The starting design is a 121-residue nanobody directed at acylphosphatase from Digenea. Nothing here has been tested at the bench: structures and effects on binding are all model predictions. Residues are numbered sequentially along each chain, not by an antibody scheme.

Target sequence: MSRLRKCDFEVFGRVQGVFFRKYASEYARKLDLVGWIKNTENNTVCGTFEGNEESVNLFKKWLTTTGSPKSRIDRCEFSSEKSIAERNFEGFVIRR

Starting nanobody: QVQLQESGGGLVQPGGSLRLSCAASGRTFNVIYVSWFRQAPGKEREFVATALWDLGLAFYADSVQGRFTVSRDNAKNTVYLQMNSLKPEDTAVYYCAILIRLSGGEPYEYWGQGTQVTVSS

Predicted starting complex, target first:
């Protein structure tokens, strides 16, 4: 059984208006991650995700190096990284 | 730096199938997406499909959803578009494209020359 991990994030760059949240949410669901993602007032994208360690690591790589096709990622910050006993969300959703 | 060669086009009856190939040569390090587009005579080029290079995620145009599938042969560095249940409306020149970026930077695209698909009785 893989360890469950939790990670908060914020992505900086050209990440709004480029379908970033659409690509991210579909990939997160494919990876069986739970959590949420939203646009911020500072032209960034932020959120949280939880799941098995392998899926968390894959999603971190996508957020850092890949993004949506038309995005540009200047940096990605991860915080509040920890092991958890159980998932705290019932899916992966785009928030306002 | 990267060259793309499409193949597999041809004439097929409605309801038939074709598999298009897109062979990539050169520097394929940092390829992040592969995409397929098509252009019918007198029309603008339209999106068909896009997928992560590792095929972990794919999106399809509504008009081809459920009929077309992207796949890849790692040994041959080749991407495929499997086209099933073909309709006359699928007649077009099909292009593959790849998107390359270095670690989050600005993307740039390489395009193939296209292959003709004709769906007719």
């Amino acid at each position: 059984m893989s360890r469950l991990r939790k990670c908060d994030f914020e992505v900086f760059g050209r990440v709004q208006g480029v379908f970033f949240r659409k690509y991210a949410s579909e990939y997160a669901r494919k990876l069986d991650l739970v959590g949420w993602i939203k646009n911020t007032e500072n032209n960034t994208v932020c959120g949280t995700f939880e799941g098995n360690e392998e899926s968390v690591n894959l999603f971190k790589k996508w957020l850092t190096t890949t993004g949506s096709p038309k995005s540009r990622i200047d940096r990605c910050e991860f915080s509040s990284e920890k092991s958890i006993a159980e998932r705290n969300f019932e899916g992966f959703v785009i928030r306002r | 730096q990267v060259q793309l060669q499409e193949s597999g086009g041809g004439l097929v009856q409605p309801g038939g199938s074709l598999r298009l190939s897109c062979a990539a040569s050169g520097r394929t390090f940092n390829v992040i997406y592969v995409s397929w587009f098509r252009q019918a005579p007198g029309k603008e080029r339209e999106f068909v499909a896009t997928a992560l290079w590792d095929l972990g995620l794919a999106f399809y145009a509504d008009s081809v959803q459920g009929r077309f599938t992207v796949s890849r042969d790692n040994a041959k560095n080749t991407v495929y578009l499997q086209m099933n249940s073909l309709k006359p409306e699928d007649t077009a020149v099909y292009y593959c494209a790849i998107l390359i970026r270095l670690s989050g930077g600005e993307p740039y695209e390489y395009w193939g020359q296209g292959t003709q698909v004709t769906v007719s009785s």

In CDR1, the binder's Ile32 rests against target Thr66, while its Tyr33 lies against Tyr23, Thr66 and Pro69 and hydrogen-bonds to the Gly67 backbone. CDR2 covers a helical surface, with Leu52 against target Tyr27 and Trp62, Leu57 against Glu26 and Tyr27, and Phe59 against Lys22, Tyr23 and Glu26.

CDR3 follows the target loop running from Gly67 to Ser71. The binder's Leu99 meets Pro69, its Arg101 hydrogen-bonds to the backbone in and beside that loop, and its Gly104 forms backbone hydrogen bonds with Thr65 and Ile73. Its Glu106 makes salt bridges with the target's strand residues Arg14 and Arg72. Each variant is built on and compared with the baseline, the best design up to that point.

## Variant 1

Changing tyrosine 33 to glutamate and glycine 104 to tyrosine probably causes a large loss of affinity, as modelled. No reliable binding arrangement emerges. Glutamate puts a charge where the ring met target Tyr23 and Pro69, and a bulky residue at 104 may disturb the backbone pairing with Thr65 and Ile73. Either could be responsible.

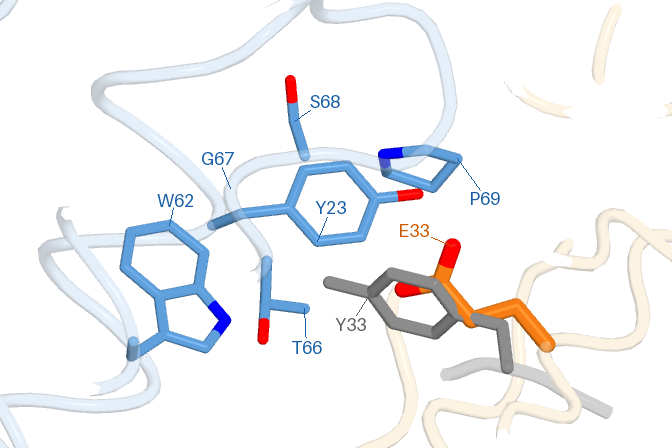
Tyrosine 33 to glutamate near target Tyr23, Thr66 and Pro69, with the old side chain gray, the new one orange and target residues blue. Each close-up shows one of several predicted models, with close polar atoms joined by dashes; the description keeps to bonds found in a majority of the models.

## Variant 2

Predicted affinity following proline 107 to alanine is essentially unchanged. This CDR3 proline only grazes target Arg14, Pro69 and Ser71, and alanine still grazes Pro69, so little appears to be at stake. The baseline keeps proline.

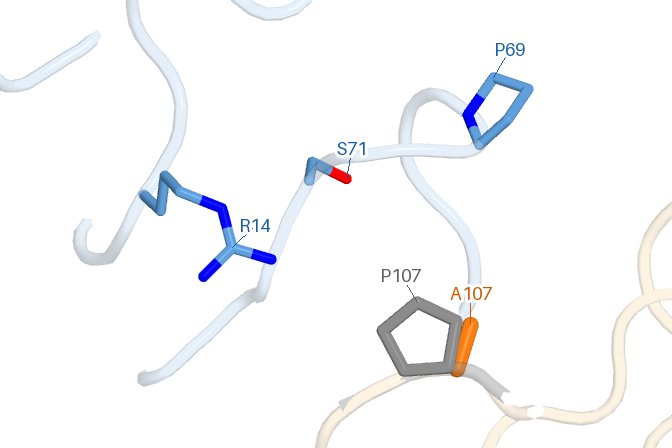
Proline 107 to alanine, with target Arg14, Pro69 and Ser71.

## Variant 3

The computed affinity conferred by tyrosine 33 to asparagine trails the baseline's by a wide margin. The model cannot place this binder with confidence. Asparagine can form hydrogen bonds, but presumably lacks the reach and flat surface to span target Tyr23, Thr66 and Pro69. As a lone substitution, it shows that the modelled interface depends on Tyr33.

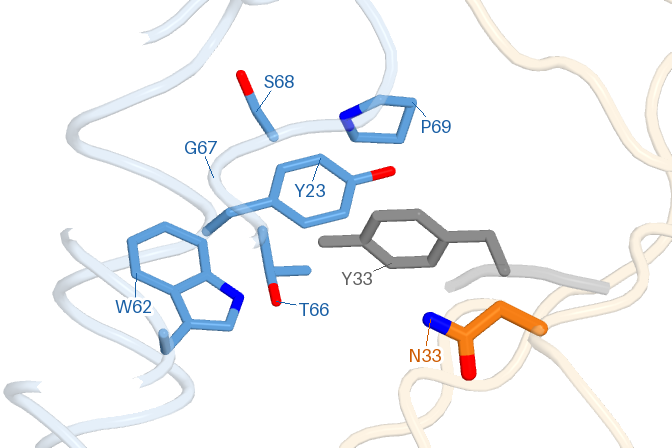
Tyrosine 33 to asparagine, overlaid on the earlier design's pose, with target Tyr23, Gly67 and Pro69.

## Variant 4

With tyrosine 33 to leucine and leucine 57 to valine, predicted affinity is far lower than the baseline's. The docking is again uncertain. Leucine is hydrophobic but cannot replace the side-chain hydrogen bond to target Gly67, and the shorter valine may fall short of Glu26 and Tyr27. Their effects cannot be separated.

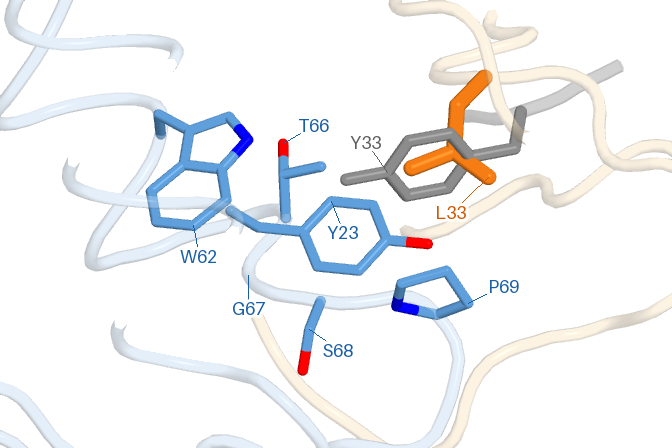
Tyrosine 33 to leucine, with target Tyr23, Thr66, Gly67 and Pro69.

## Variant 5

In the leucine 99 to tyrosine variant, predicted recognition of the target improves over the baseline. Leucine met only target Pro69, whereas tyrosine also lies against Lys70, plausibly because a broad ring suits both proline and the aliphatic stem of lysine.

The binder's Pro107 also settles against those residues, and its Tyr33 against Ser68, while Ile32 loosens from target Thr66 and Leu52 from Tyr27. This variant becomes the baseline.

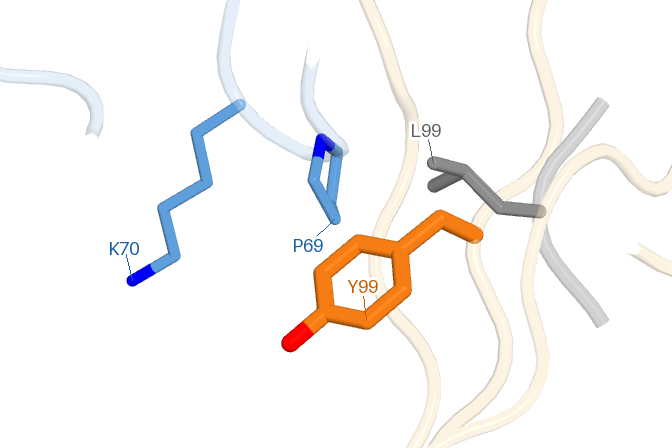
Leucine 99 to tyrosine, with target Pro69 and Lys70.

## Variant 6

Next to the baseline, the variant combining leucine 57 to methionine with glutamate 109 to tryptophan is predicted to bind much worse. No dependable complex is obtained. In the baseline, Glu109 of CDR3 forms a salt bridge with target Lys70, which tryptophan cannot make. The more flexible methionine may also sit less well against Glu26 and Tyr27.

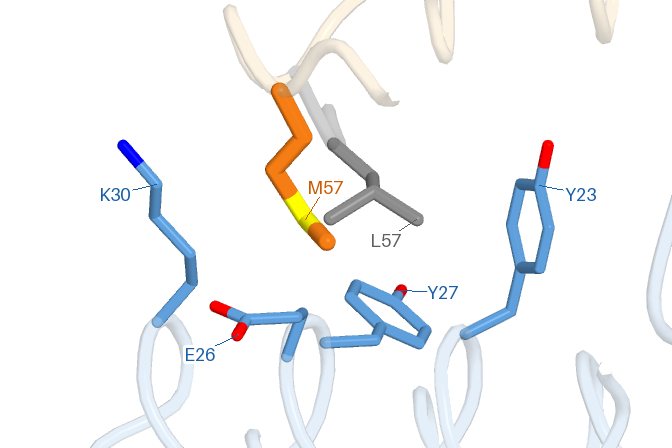
Leucine 57 to methionine, with target Glu26, Tyr27 and Lys30.

## Variant 7

The model's reading of isoleucine 32 to phenylalanine with tyrosine 99 to glutamate is a probable loss of affinity. Phe32 sits more firmly against target Thr66, and Glu99 keeps the Pro69 contact but trades packing against Lys70 for a hydrogen bond to its backbone.

The binder's Leu55 gains contact with target Tyr27 and Trp62, but its Tyr33 loses a baseline hydrogen bond to Trp62 and its Pro107 slips from Pro69. The gains apparently do not cover the losses.

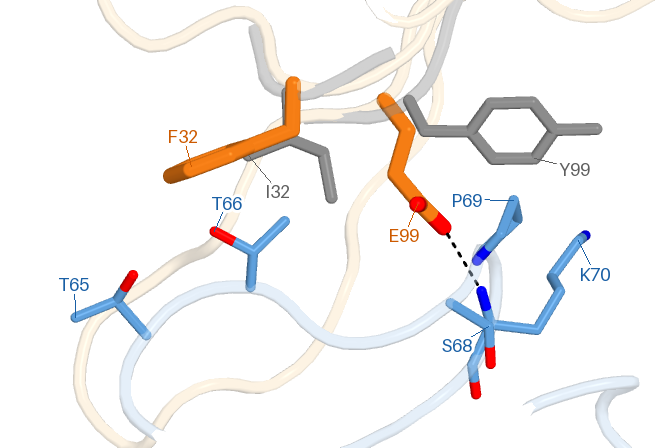
Tyrosine 99 to glutamate and isoleucine 32 to phenylalanine, with target Thr66, Pro69 and Lys70.

## Variant 8

After isoleucine 32 to threonine and glutamate 106 to histidine, computed affinity turns out lower. Thr32 makes closer contact with target Thr66, and the binder's Pro107 picks up Ser71. Histidine, however, merely brushes Arg72, and the salt bridges to Arg14 and Arg72 disappear. Losing the negative charge beside these arginines is the likelier cause.

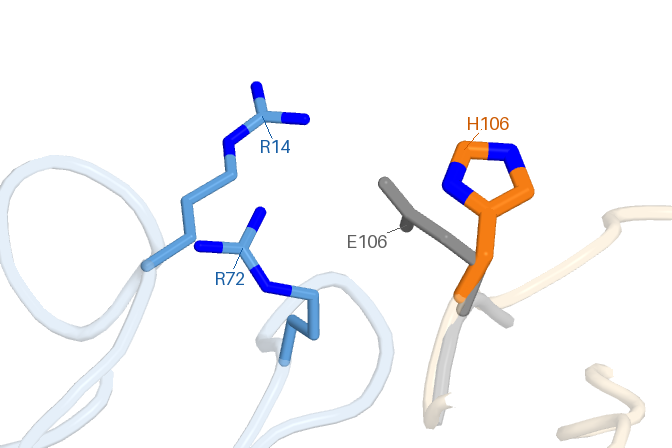
Glutamate 106 to histidine, with target Arg14 and Arg72.

## Variant 9

The predicted affinity conferred by serine 35 to threonine and glutamate 109 to glycine falls below the baseline's. Position 35 in CDR1 only skims target Tyr23 with either side chain. Glycine forfeits the salt bridge to Lys70, and the binder's Pro107 shifts from Pro69 to Ser71. The missing charge pair is a plausible explanation, though it is not isolated.

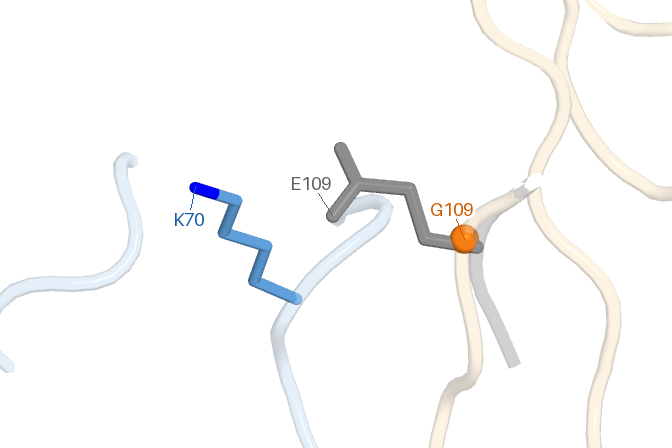
Glutamate 109 to glycine, with target Lys70.

## Variant 10

With threonine 50 to glycine and tyrosine 99 to lysine, the modelled affinity seems far below the baseline's. The binder finds no trustworthy placement. Glycine removes the CDR2 side chain that rests against target Tyr23, and lysine brings a positive charge close to Lys70. Both could contribute.

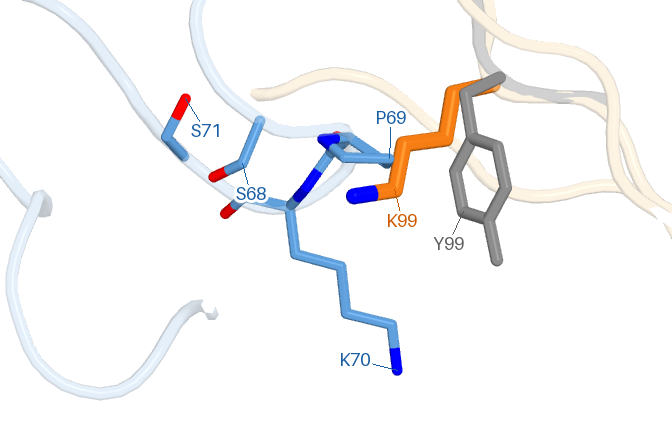
Tyrosine 99 to lysine, overlaid on the earlier design's pose, with target Pro69 and Lys70.

## Variant 11

In the variant carrying phenylalanine 59 to methionine and proline 107 to glycine, predicted recognition is poorer than in the baseline. Methionine retains the contacts with target Lys22, Tyr23 and Glu26, although the binder's Leu57 loses Glu26. Glycine gives up Pro69 and Lys70 and may loosen CDR3. Proline has more contact to lose here than in variant 2, but the methionine may share the blame.

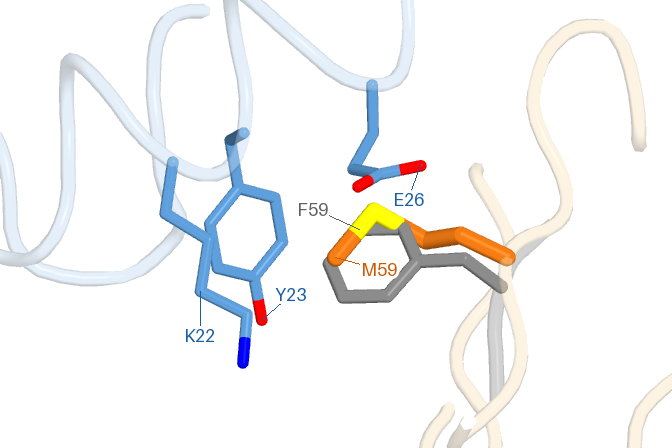
Phenylalanine 59 to methionine, with target Lys22, Tyr23 and Glu26.

## Variant 12

Relative to the baseline, threonine 50 to alanine with arginine 101 to lysine is expected to bind much worse. Alanine scarcely reaches target Tyr23. Lysine preserves the backbone hydrogen bonds to Thr66, Ser68 and Ser71 and adds a bond to the Ser71 side chain.

Elsewhere, the binder's Leu55 gains Tyr27, Leu57 gains Lys30, and Pro107 loses Pro69. Weaker packing at Tyr23 may matter, but the contacts do not fully explain so large a drop.

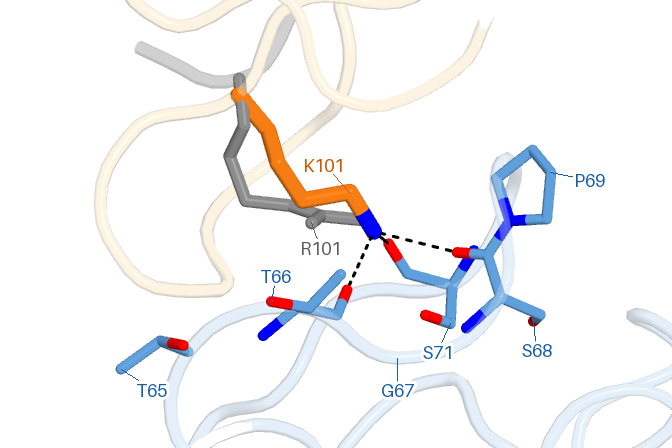
Arginine 101 to lysine, with target Thr66, Ser68 and Ser71.

## Variant 13

Valine 31 to threonine reads as a probable loss in computed affinity. Neither side chain at this CDR1 position holds a lasting contact with the target. The binder's Pro107 loses target Pro69, but nothing clearly connects that change to the substitution.

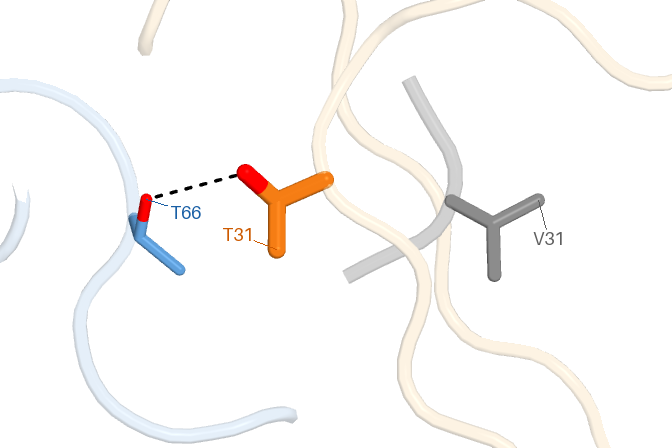
Valine 31 to threonine, with the old binder overlaid on the new pose and target Thr66 drawn.

## Variant 14

Predicted affinity following threonine 50 to glycine and phenylalanine 59 to tryptophan comes out much lower. The model settles on no convincing complex. Both original residues touch target Tyr23, so glycine may leave a gap while tryptophan crowds the helix. Every variant that shrinks Thr50 has fared badly, though always with a second substitution.

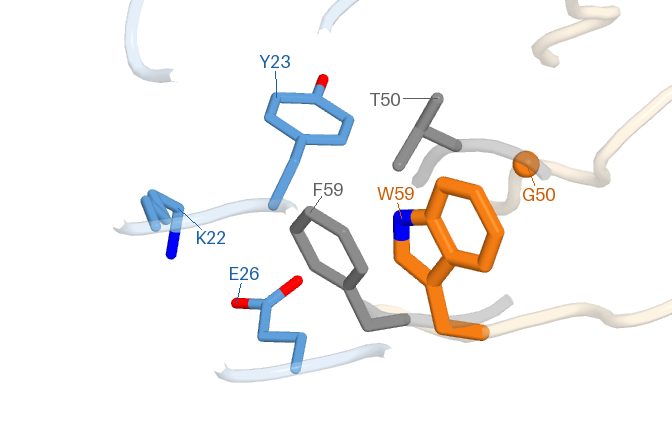
Phenylalanine 59 to tryptophan and threonine 50 to glycine, with target Lys22, Tyr23 and Glu26.

## Variant 15

The modelled affinity conferred by leucine 52 to methionine and tyrosine 99 to asparagine roughly equals the baseline's. Methionine keeps target Trp62 and adds Tyr27, while asparagine leaves Lys70 and only grazes Pro69. The binder's Arg101 and Pro107 gain contacts with Ser71, though Pro107 loses Pro69. Gains and losses may cancel, and a ring at 99 is evidently not indispensable. The baseline stands.

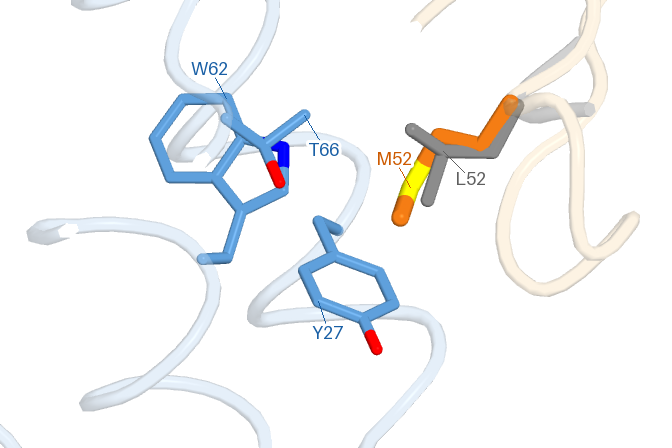
Leucine 52 to methionine, with target Tyr27 and Trp62.

## Variant 16

With tyrosine 33 to glycine and serine 35 to glycine, affinity is predicted to fall far below the baseline's. No credible bound arrangement remains. Ser35 only skimmed target Tyr23, whereas removing Tyr33 eliminates extensive packing and the hydrogen bonds to Trp62 and Gly67. Together with variant 3, this points mainly to the tyrosine.

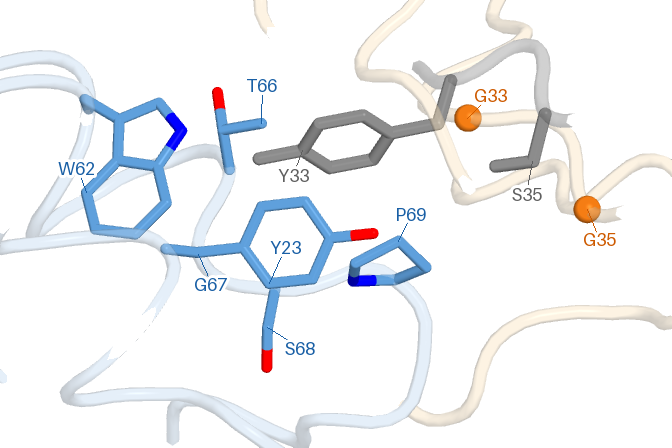
Tyrosine 33 to glycine and serine 35 to glycine, with target Tyr23, Trp62, Gly67 and Pro69.

## Variant 17

In the variant with phenylalanine 29 to serine and leucine 52 to alanine, predicted recognition is better than in the baseline. Position 29 in CDR1 has no persistent target contact before or after, and alanine gives up the contact with Trp62.

The binder's Ile32 regains target Thr66 and its Leu55 meets Tyr27, while Pro107 loses Pro69. Smaller side chains may let CDR1 and CDR2 settle differently, but neither substitution can be credited alone. Both enter the baseline.

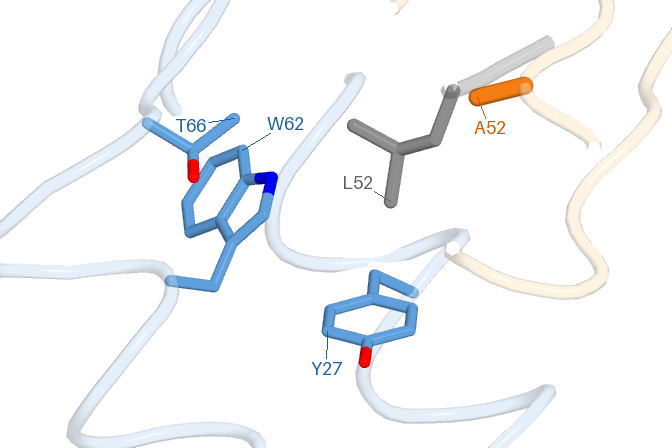
Leucine 52 to alanine, with target Tyr27, Trp62 and Thr66.

## Variant 18

Next to the new baseline, the valine 31 to threonine variant is predicted to bind about equally well. Neither residue engages the target steadily, and valine is retained. The same substitution was unfavorable in variant 13, so its effect may depend on the surrounding sequence or reflect variability in the prediction.

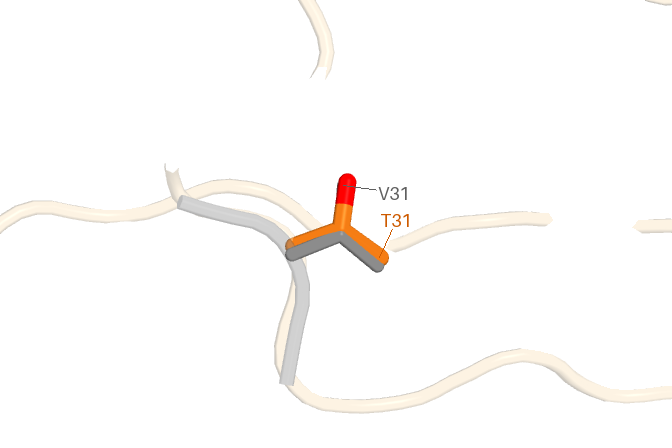
Valine 31 to threonine, with no target residue close enough to be drawn.

## The resulting design

The best design overall is variant 17, carrying phenylalanine 29 to serine, leucine 52 to alanine and leucine 99 to tyrosine. Its predicted binding is far better than that of the starting design, with moderate confidence in the modelled interface.

Final sequence: QVQLQESGGGLVQPGGSLRLSCAASGRTSNVIYVSWFRQAPGKEREFVATAAWDLGLAFYADSVQGRFTVSRDNAKNTVYLQMNSLKPEDTAVYYCAIYIRLSGGEPYEYWGQGTQVTVSS

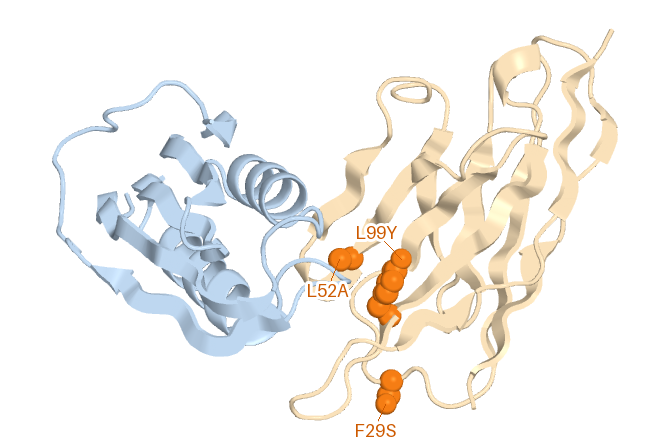
The final complex, with the target pale blue, the binder pale orange and side chains that differ from the start as orange spheres.

The predictions favor a binder that spans the target's helical surface, the Pro69 loop and the neighboring arginines. The clearest preference is for tyrosine at binder position 33, whose ring meets target Tyr23, Thr66 and Pro69 while it hydrogen-bonds to Trp62 and Gly67. Tyrosine at 99 is favored over leucine against Pro69 and Lys70.

The remaining preferences rest on paired substitutions and are less certain. Along the helices, they are Thr50 to contact and hydrogen-bond with target Tyr23, and hydrophobic Leu57 and Phe59, supported by Ile32 and the untested Leu55. Position 52 need not be large. In CDR3, the predictions favor Arg101 as a donor to the target backbone, Pro107 against Lys70, and acidic residues at 106 and 109 facing the target's arginines and Lys70, respectively.

The predictions argue against replacing Tyr33, shrinking Thr50, removing either of those glutamates or placing a charge at 99. Added contacts alone are a poor guide, since several variants gain them and still lose predicted affinity.